# Designing a minibinder for a blue copper domain protein

The target is a blue (type 1) copper domain-containing protein from Pseudomonadota.

Target sequence: MLMHKKRGSRVKVFGICLAFLLTPFVATKAYAGGYAQHQISIKGFEFVPKELQVSRGDTVVWVNHDIVPHSIVISSTEQAISPELESGETFIYVVGSSMAYECGLHPSMTGKLTIP

Starting binder: SRSRRRRRRRREALARRFDERYAEAVEEYLRERASGELSGAELEAKRAHILNQMRKYREEYGDRPRIRELFALLQ

The structures here are computer models, so every effect on binding is a prediction rather than a measurement.

## 1. Positions 17, 18, 53 and 61

The first variant gives the binder histidine in place of Arg17, threonine in place of Phe18, arginine in place of Gln53 and leucine in place of Tyr61. Predicted affinity decreases sharply, and the starting design remains the parent.

In the parent's first helix, Arg17 forms a salt bridge with target Glu84, and Phe18 rests against target Val68, Pro69, Leu105 and His106. From the second helix, Gln53 hydrogen-bonds to target Asp66 and the backbone on either side, while Tyr61 only grazes the target. The variant cannot be placed reliably, so no particular loss can be blamed.

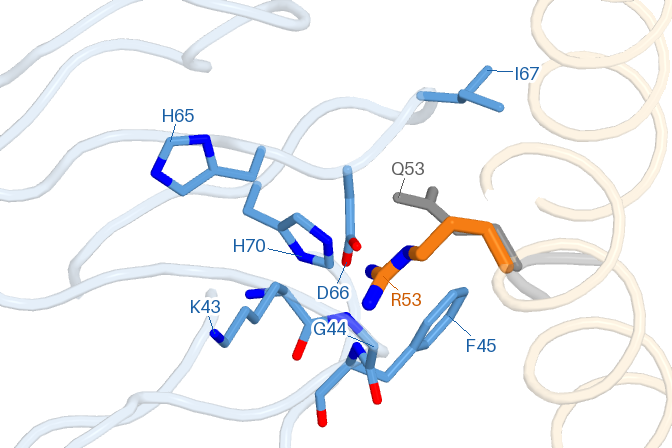
Arginine in place of Gln53, overlaid on the parent's pose near target His65, Asp66 and Ile67, with the old side chain gray, the new one orange and target residues blue. Only one of the repeated predictions is pictured each time, with dashes for its possible hydrogen bonds; only those that persist from model to model count as bonds in the text.

## 2. Position 22

With phenylalanine in place of the binder's Tyr22, predicted affinity is essentially unchanged, and the parent stays.

Either ring lies against target Ile67 and Val68, suggesting that the hydroxyl contributes little here.

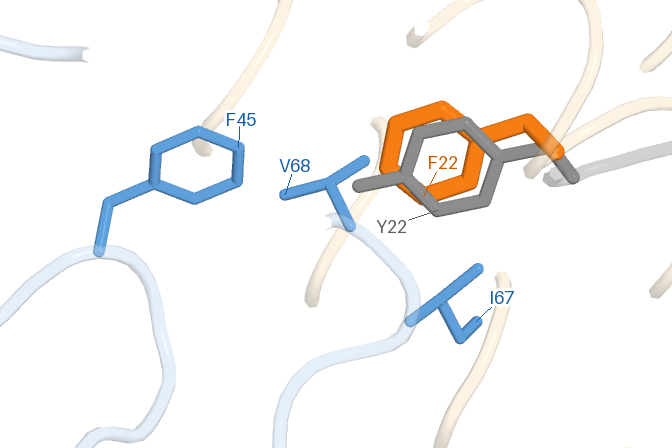
Phenylalanine in place of Tyr22, beside target Phe45, Ile67 and Val68.

## 3. Positions 21, 22, 53 and 60

This variant has lysine in place of Arg21, histidine in place of Tyr22, serine in place of Gln53 and tyrosine in place of Glu60. Predicted affinity holds about level, and the mutations are not kept.

Lys21 preserves the salt bridge to target Glu86, but His22 loses target Val68 and Ser53 lacks glutamine's hydrogen bonds. Meanwhile, the binder's Tyr60 and Tyr61 both engage target Phe45 and His106. Gains and losses may cancel.

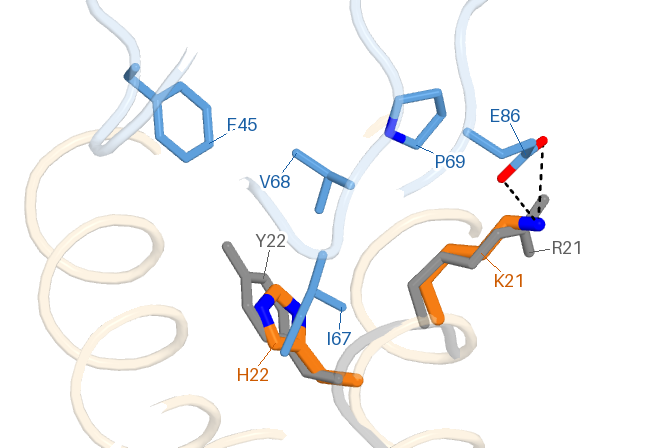
Lysine in place of Arg21 and histidine in place of Tyr22, near target Ile67, Val68, Pro69 and Glu86.

## 4. Positions 18, 25, 53 and 60

The binder receives valine in place of Phe18, methionine in place of Ala25, lysine in place of Gln53 and glutamine in place of Glu60. A large decrease in predicted affinity leaves the parent standing.

No dependable binding mode emerges. Ala25 and Gln53 both adjoin target Ile67 in the parent, so longer side chains might crowd that loop, but this is conjecture.

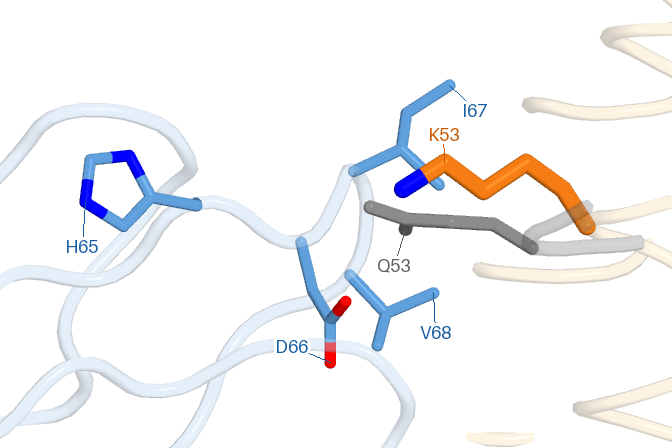
Lysine in place of Gln53, with target His65, Asp66, Ile67 and Val68.

## 5. Position 18

Aspartate in place of the binder's Phe18 increases predicted affinity, and this variant becomes the parent.

Aspartate keeps the contact with target Val68, gives up Pro69 and Leu105, and hydrogen-bonds to target His106, which the ring merely touched. Binder Lys56 also gains a salt bridge to target Glu46. A short hydrogen-bond acceptor seems to suit the histidine, although some benefit may come from that distant charge pair.

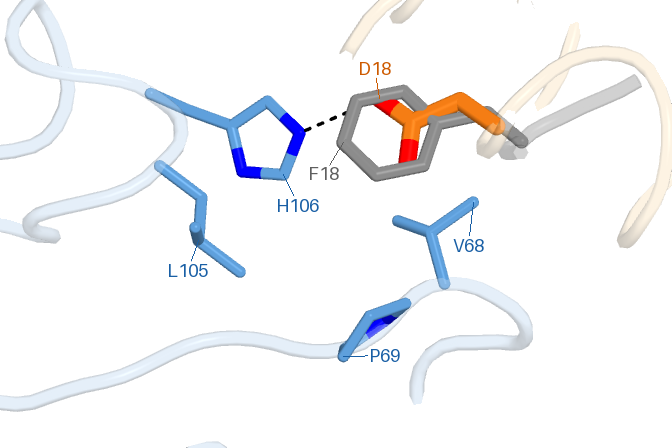
Aspartate in place of Phe18, among target Val68, Pro69, Leu105 and His106.

## 6. Positions 49, 53, 56 and 61

The second helix takes leucine in place of His49, tyrosine in place of Gln53, leucine in place of Lys56 and glycine in place of Tyr61. Predicted affinity decreases steeply, so the parent is retained.

The hydrogen bonds from His49 and Gln53 to the target's His65–Ile67 loop disappear. Leucine cannot pair with target Glu46, and glycine has no side chain to reach target His106. Any of these losses could contribute.

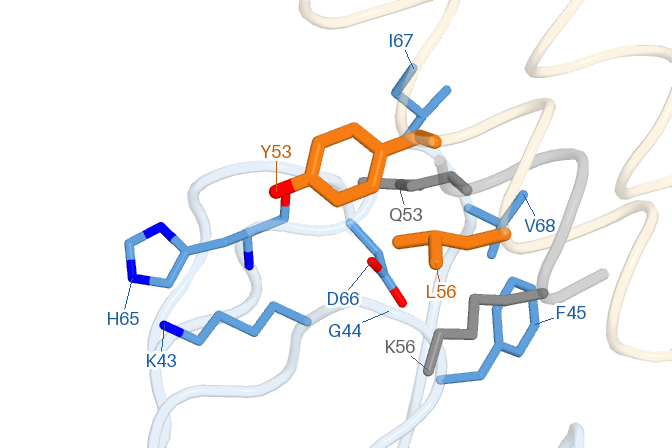
Tyrosine in place of Gln53 and leucine in place of Lys56, near target Gly44, Phe45, Asp66 and Ile67.

## 7. Positions 22 and 51

Phenylalanine in place of Tyr22 comes with isoleucine in place of Leu51. Predicted affinity increases, and both mutations pass into the new parent.

Phe22 touches target Phe45, Ile67 and Val68, just as tyrosine does in the outgoing parent, and position 51 has no lasting contact either way. Binder Leu14 picks up target Leu105, while Gln53 loses its hydrogen bond to target Asp66. These shifts do not clearly explain the gain, and Phe22 alone was neutral on the starting design.

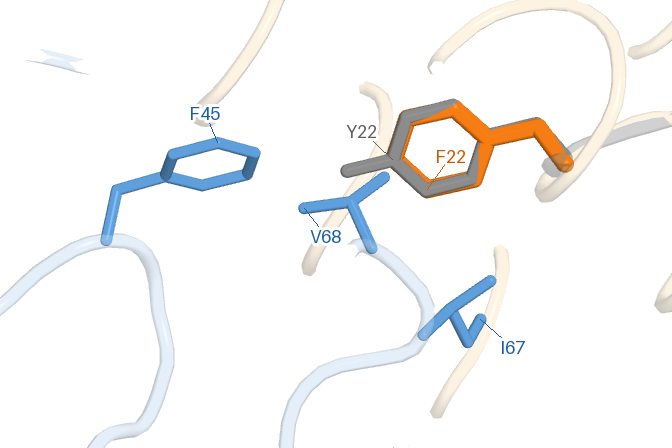
Phenylalanine in place of Tyr22, against target Phe45, Ile67 and Val68.

## 8. Positions 14, 16, 54 and 57

Here the binder has valine in place of Leu14, glutamate in place of Arg16, leucine in place of Met54 and phenylalanine in place of Tyr57. Predicted affinity increases, making this variant the parent.

Val14 and Phe57 keep their predecessors' contacts with target Leu105 and Phe45, respectively, while positions 16 and 54 stay off the interface. Binder Gln53 regains its hydrogen bond to target Asp66 and, with Lys56, moves against target Phe45 as Tyr61 leaves it. The helix may be seated better, but no single mutation can take the credit.

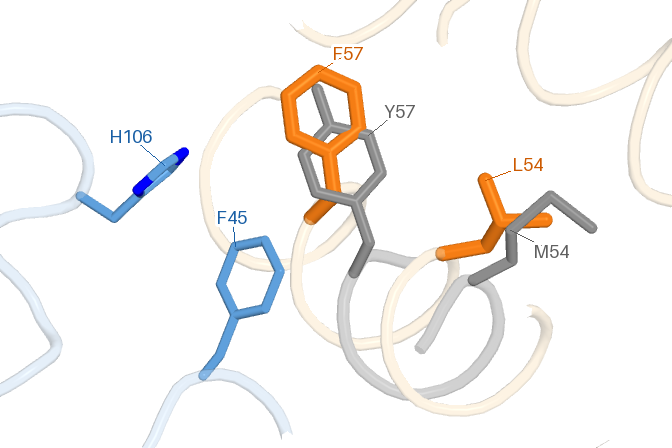
Phenylalanine in place of Tyr57 and leucine in place of Met54, with target Phe45 and His106.

## 9. Positions 14, 16, 18 and 61

Next come isoleucine in place of Val14, arginine in place of Glu16, phenylalanine in place of Asp18 and phenylalanine in place of Tyr61. Predicted affinity decreases, and none is adopted.

Ile14 still meets target Leu105, and Arg16 makes no stable contact. Phe18 covers more nonpolar surface but cannot hydrogen-bond to target His106, and Phe61 loses tyrosine's bond to the backbone of target Leu105. The added packing apparently fails to repay the polar losses.

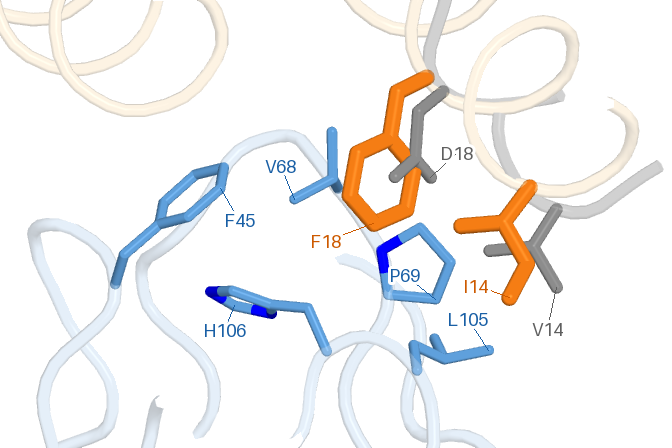
Phenylalanine in place of Asp18 and isoleucine in place of Val14, near target Val68, Pro69, Leu105 and His106.

## 10. Positions 50, 52, 56 and 57

The mutations are valine in place of Ile50, valine in place of Asn52, serine in place of Lys56 and isoleucine in place of Phe57. The parent is kept, as predicted affinity decreases.

Val50 still touches target Ile67, and Val52 remains peripheral. Ser56 trades the salt bridge with target Glu46 for a hydrogen bond to the backbone of target Gly44. Ile57 reaches target Phe45, but without an aromatic face. Either of these last changes could be costly.

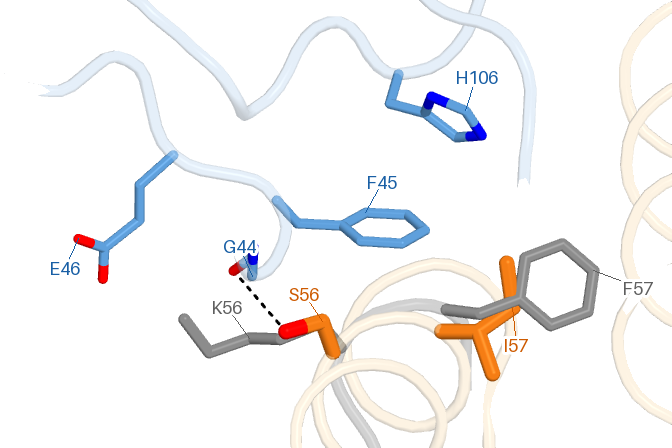
Serine in place of Lys56 and isoleucine in place of Phe57, by target Gly44, Phe45 and Glu46.

## 11. Position 22

Methionine in place of the binder's Phe22 decreases predicted affinity, and phenylalanine stays.

Methionine reaches target Ile67 and Val68 but not Phe45. Binder Ile50 and Gln53 also lose contact with target Ile67 and Phe45, respectively. A rigid ring probably supports this hydrophobic cluster better than a flexible chain.

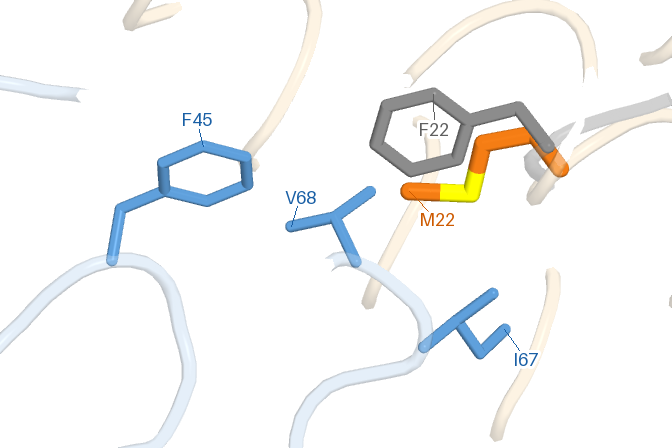
Methionine in place of Phe22, with target Phe45, Ile67 and Val68.

## 12. Position 53

With tyrosine in place of the binder's Gln53, predicted affinity decreases greatly. The parent carries on.

Glutamine hydrogen-bonds to target Asp66 and the Ile67 backbone, whereas tyrosine bonds to the backbone of target His65 and loses touch with Phe45. The salt bridge from binder Lys56 to target Glu46 also breaks. Since small serine was tolerated amid other mutations in variant 3, the ring's bulk may matter as much as the lost bonds.

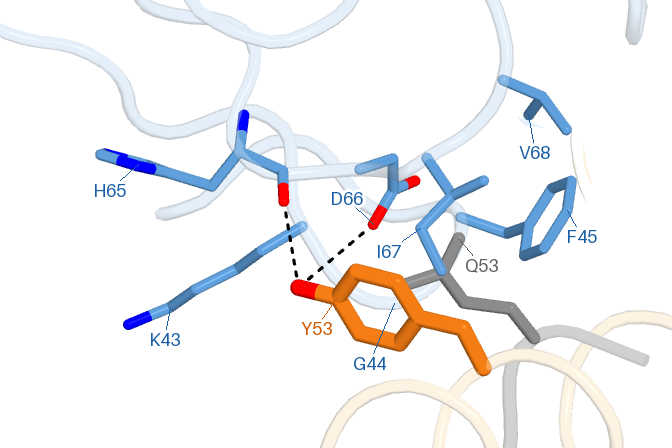
Tyrosine in place of Gln53, near target Gly44, Phe45, His65, Asp66 and Ile67.

## 13. Positions 18 and 61

Threonine in place of Asp18 is paired with glycine in place of Tyr61. The decrease in predicted affinity is large, and both are dropped.

Thr18 reproduces aspartate's contacts with target Val68 and His106. Gly61, however, abandons target Leu105 and His106, and binder Gln53 loses target Phe45 and its bond to Asp66. Glycine, which also tends to destabilize helices, is the likelier cause, though it is not tested alone.

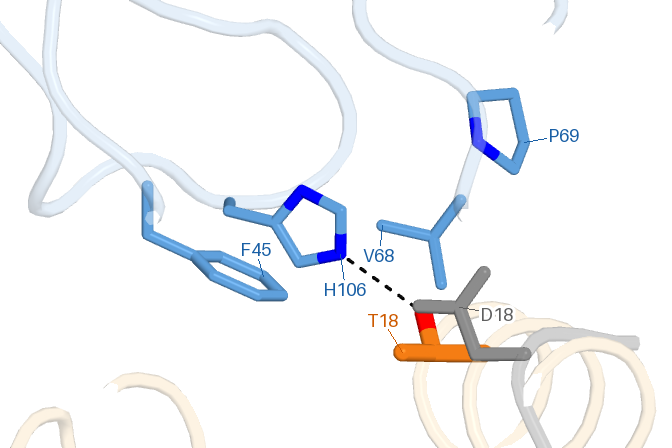
Threonine in place of Asp18, beside target Val68 and His106.

## 14. Positions 18 and 60

Given phenylalanine in place of Asp18 and histidine in place of Glu60, the binder's predicted affinity decreases. The parent is unchanged.

Phe18 again exchanges the hydrogen bond to target His106 for nonpolar contacts. His60 bonds to that histidine instead of target Ser108, and binder Lys56 loses its salt bridge. The result agrees with the preference for aspartate in variant 5, although His60 may share responsibility.

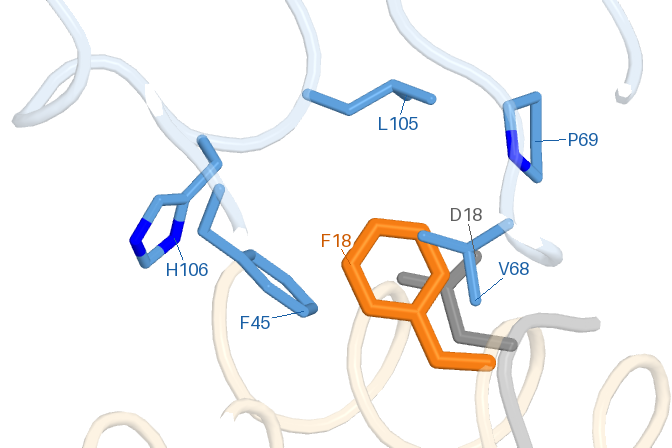
Phenylalanine in place of Asp18, among target Phe45, Val68, Pro69, Leu105 and His106.

## 15. Position 52

Threonine in place of the binder's Asn52 makes no real difference to predicted affinity and is not carried forward.

Both side chains only brush target Gly44, so little seems to be at stake.

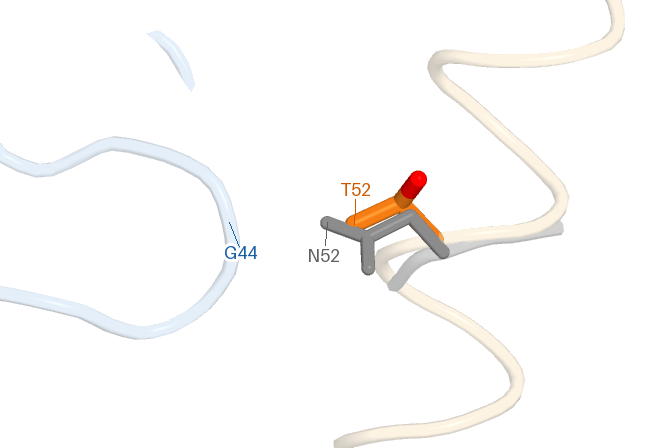
Threonine in place of Asn52, near target Gly44.

## 16. Positions 17, 18, 50 and 53

This variant carries lysine in place of Arg17, methionine in place of Asp18, methionine in place of Ile50 and glutamate in place of Gln53. Predicted affinity decreases markedly, and the parent remains.

Lys17 and Met50 preserve the contacts with target Glu84 and Ile67, respectively. Met18 cannot replace the hydrogen bond to target His106, and Glu53 puts a negative charge beside target Asp66, where glutamine donates a hydrogen bond. Repulsion plausibly compounds the lost bonds.

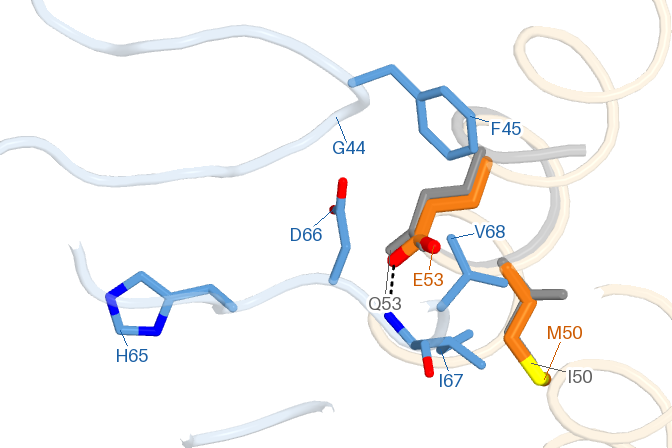
Glutamate in place of Gln53 and methionine in place of Ile50, near target Phe45, Asp66 and Ile67.

## 17. Positions 14, 18, 46 and 61

The binder now has leucine in place of Val14, phenylalanine in place of Asp18, isoleucine in place of Lys46 and lysine in place of Tyr61. Predicted affinity decreases heavily, and the variant is set aside.

Its placement is too uncertain for contacts to be read. In the parent, binder Lys46 is off the interface, while Asp18 and Tyr61 both engage target His106, so replacing that pair may undo this side of the site.

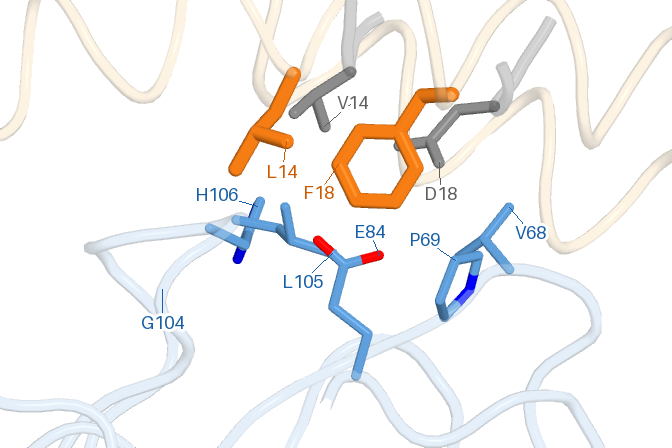
Phenylalanine in place of Asp18 and leucine in place of Val14, with target Val68, Pro69, Leu105 and His106.

## 18. Positions 21 and 60

Tyrosine in place of Arg21 and threonine in place of Glu60 leave predicted affinity about the same. The parent is retained.

Tyr21 turns the salt bridge with target Glu86 into a hydrogen bond and adds contact with target Pro69. Thr60 loses target His106 and the bond to Ser108. Either these changes offset each other or both positions are permissive.

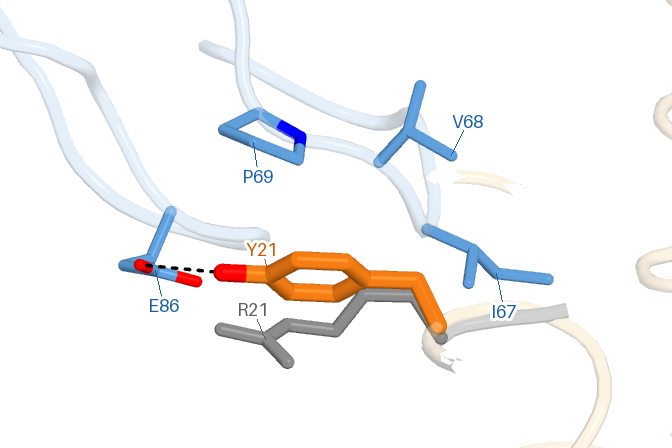
Tyrosine in place of Arg21, with target Ile67, Val68, Pro69 and Glu86.

## 19. Positions 18 and 49

With tyrosine in place of Asp18 and tyrosine in place of His49, predicted affinity decreases sharply. Neither is kept.

The new rings hydrogen-bond to the target backbone, Tyr18 at Pro69 and Tyr49 at His65. Yet the bond to target His106 is gone, and binder Gln53 and Phe57 lose target Phe45. The added bulk may disturb the central packing.

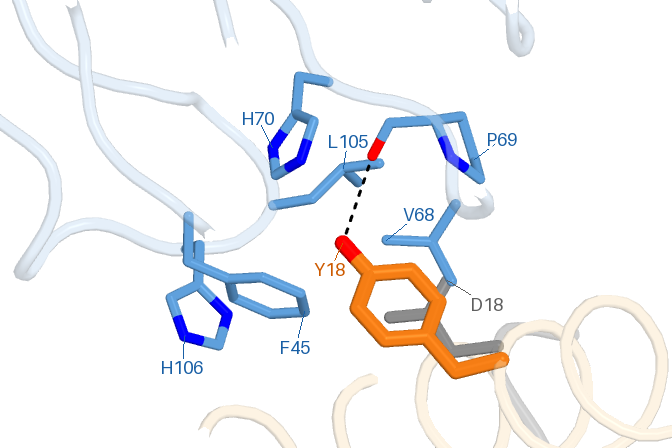
Tyrosine in place of Asp18, among target Phe45, Val68, Pro69, Leu105 and His106.

## What the target wants from a binder

Variant 8 is the best design overall, with a confidently modeled interface and much higher predicted affinity than the start. It accumulates Val14, Glu16, Asp18, Phe22, Ile51, Leu54 and Phe57.

Final binder: SRSRRRRRRRREAVAERDDERFAEAVEEYLRERASGELSGAELEAKRAHIINQLRKFREEYGDRPRIRELFALLQ

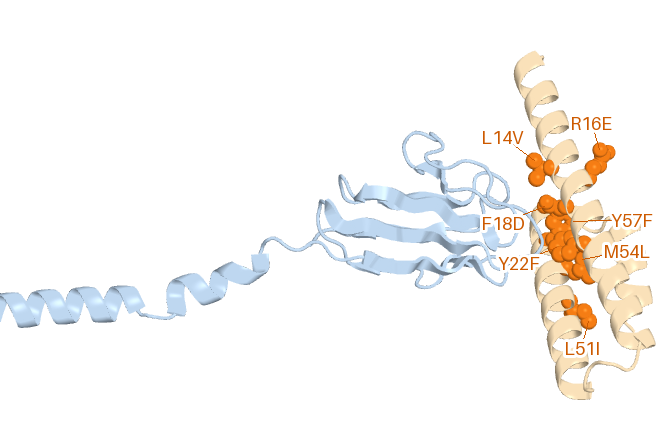
The final complex, with the target pale blue, the binder pale orange and the side chains that differ from the start as orange spheres.

The predictions favor a nonpolar center over target Phe45, Ile67 and Val68. The binder supplies an aromatic ring at 22, preferably not exchanged for methionine, and another at 57, with Ala25, His49 and Ile50 around target Ile67.

Around that center, they favor well-matched polar groups: aspartate at binder position 18 for target His106, and glutamine at 53 for target Asp66 and the adjoining backbone. Tyr61 against target Leu105 and His106, and Lys56 paired with target Glu46, also appear worth keeping, though neither is mutated alone. Binder Arg17 and Arg21 complement target Glu84 and Glu86, while positions 21, 52 and 60 tolerate some substitution.

The models argue against large hydrophobic side chains at 18 and tyrosine at 53. On evidence from combined mutations, they also disfavor a charge at 53 and removal of the tyrosine at 61.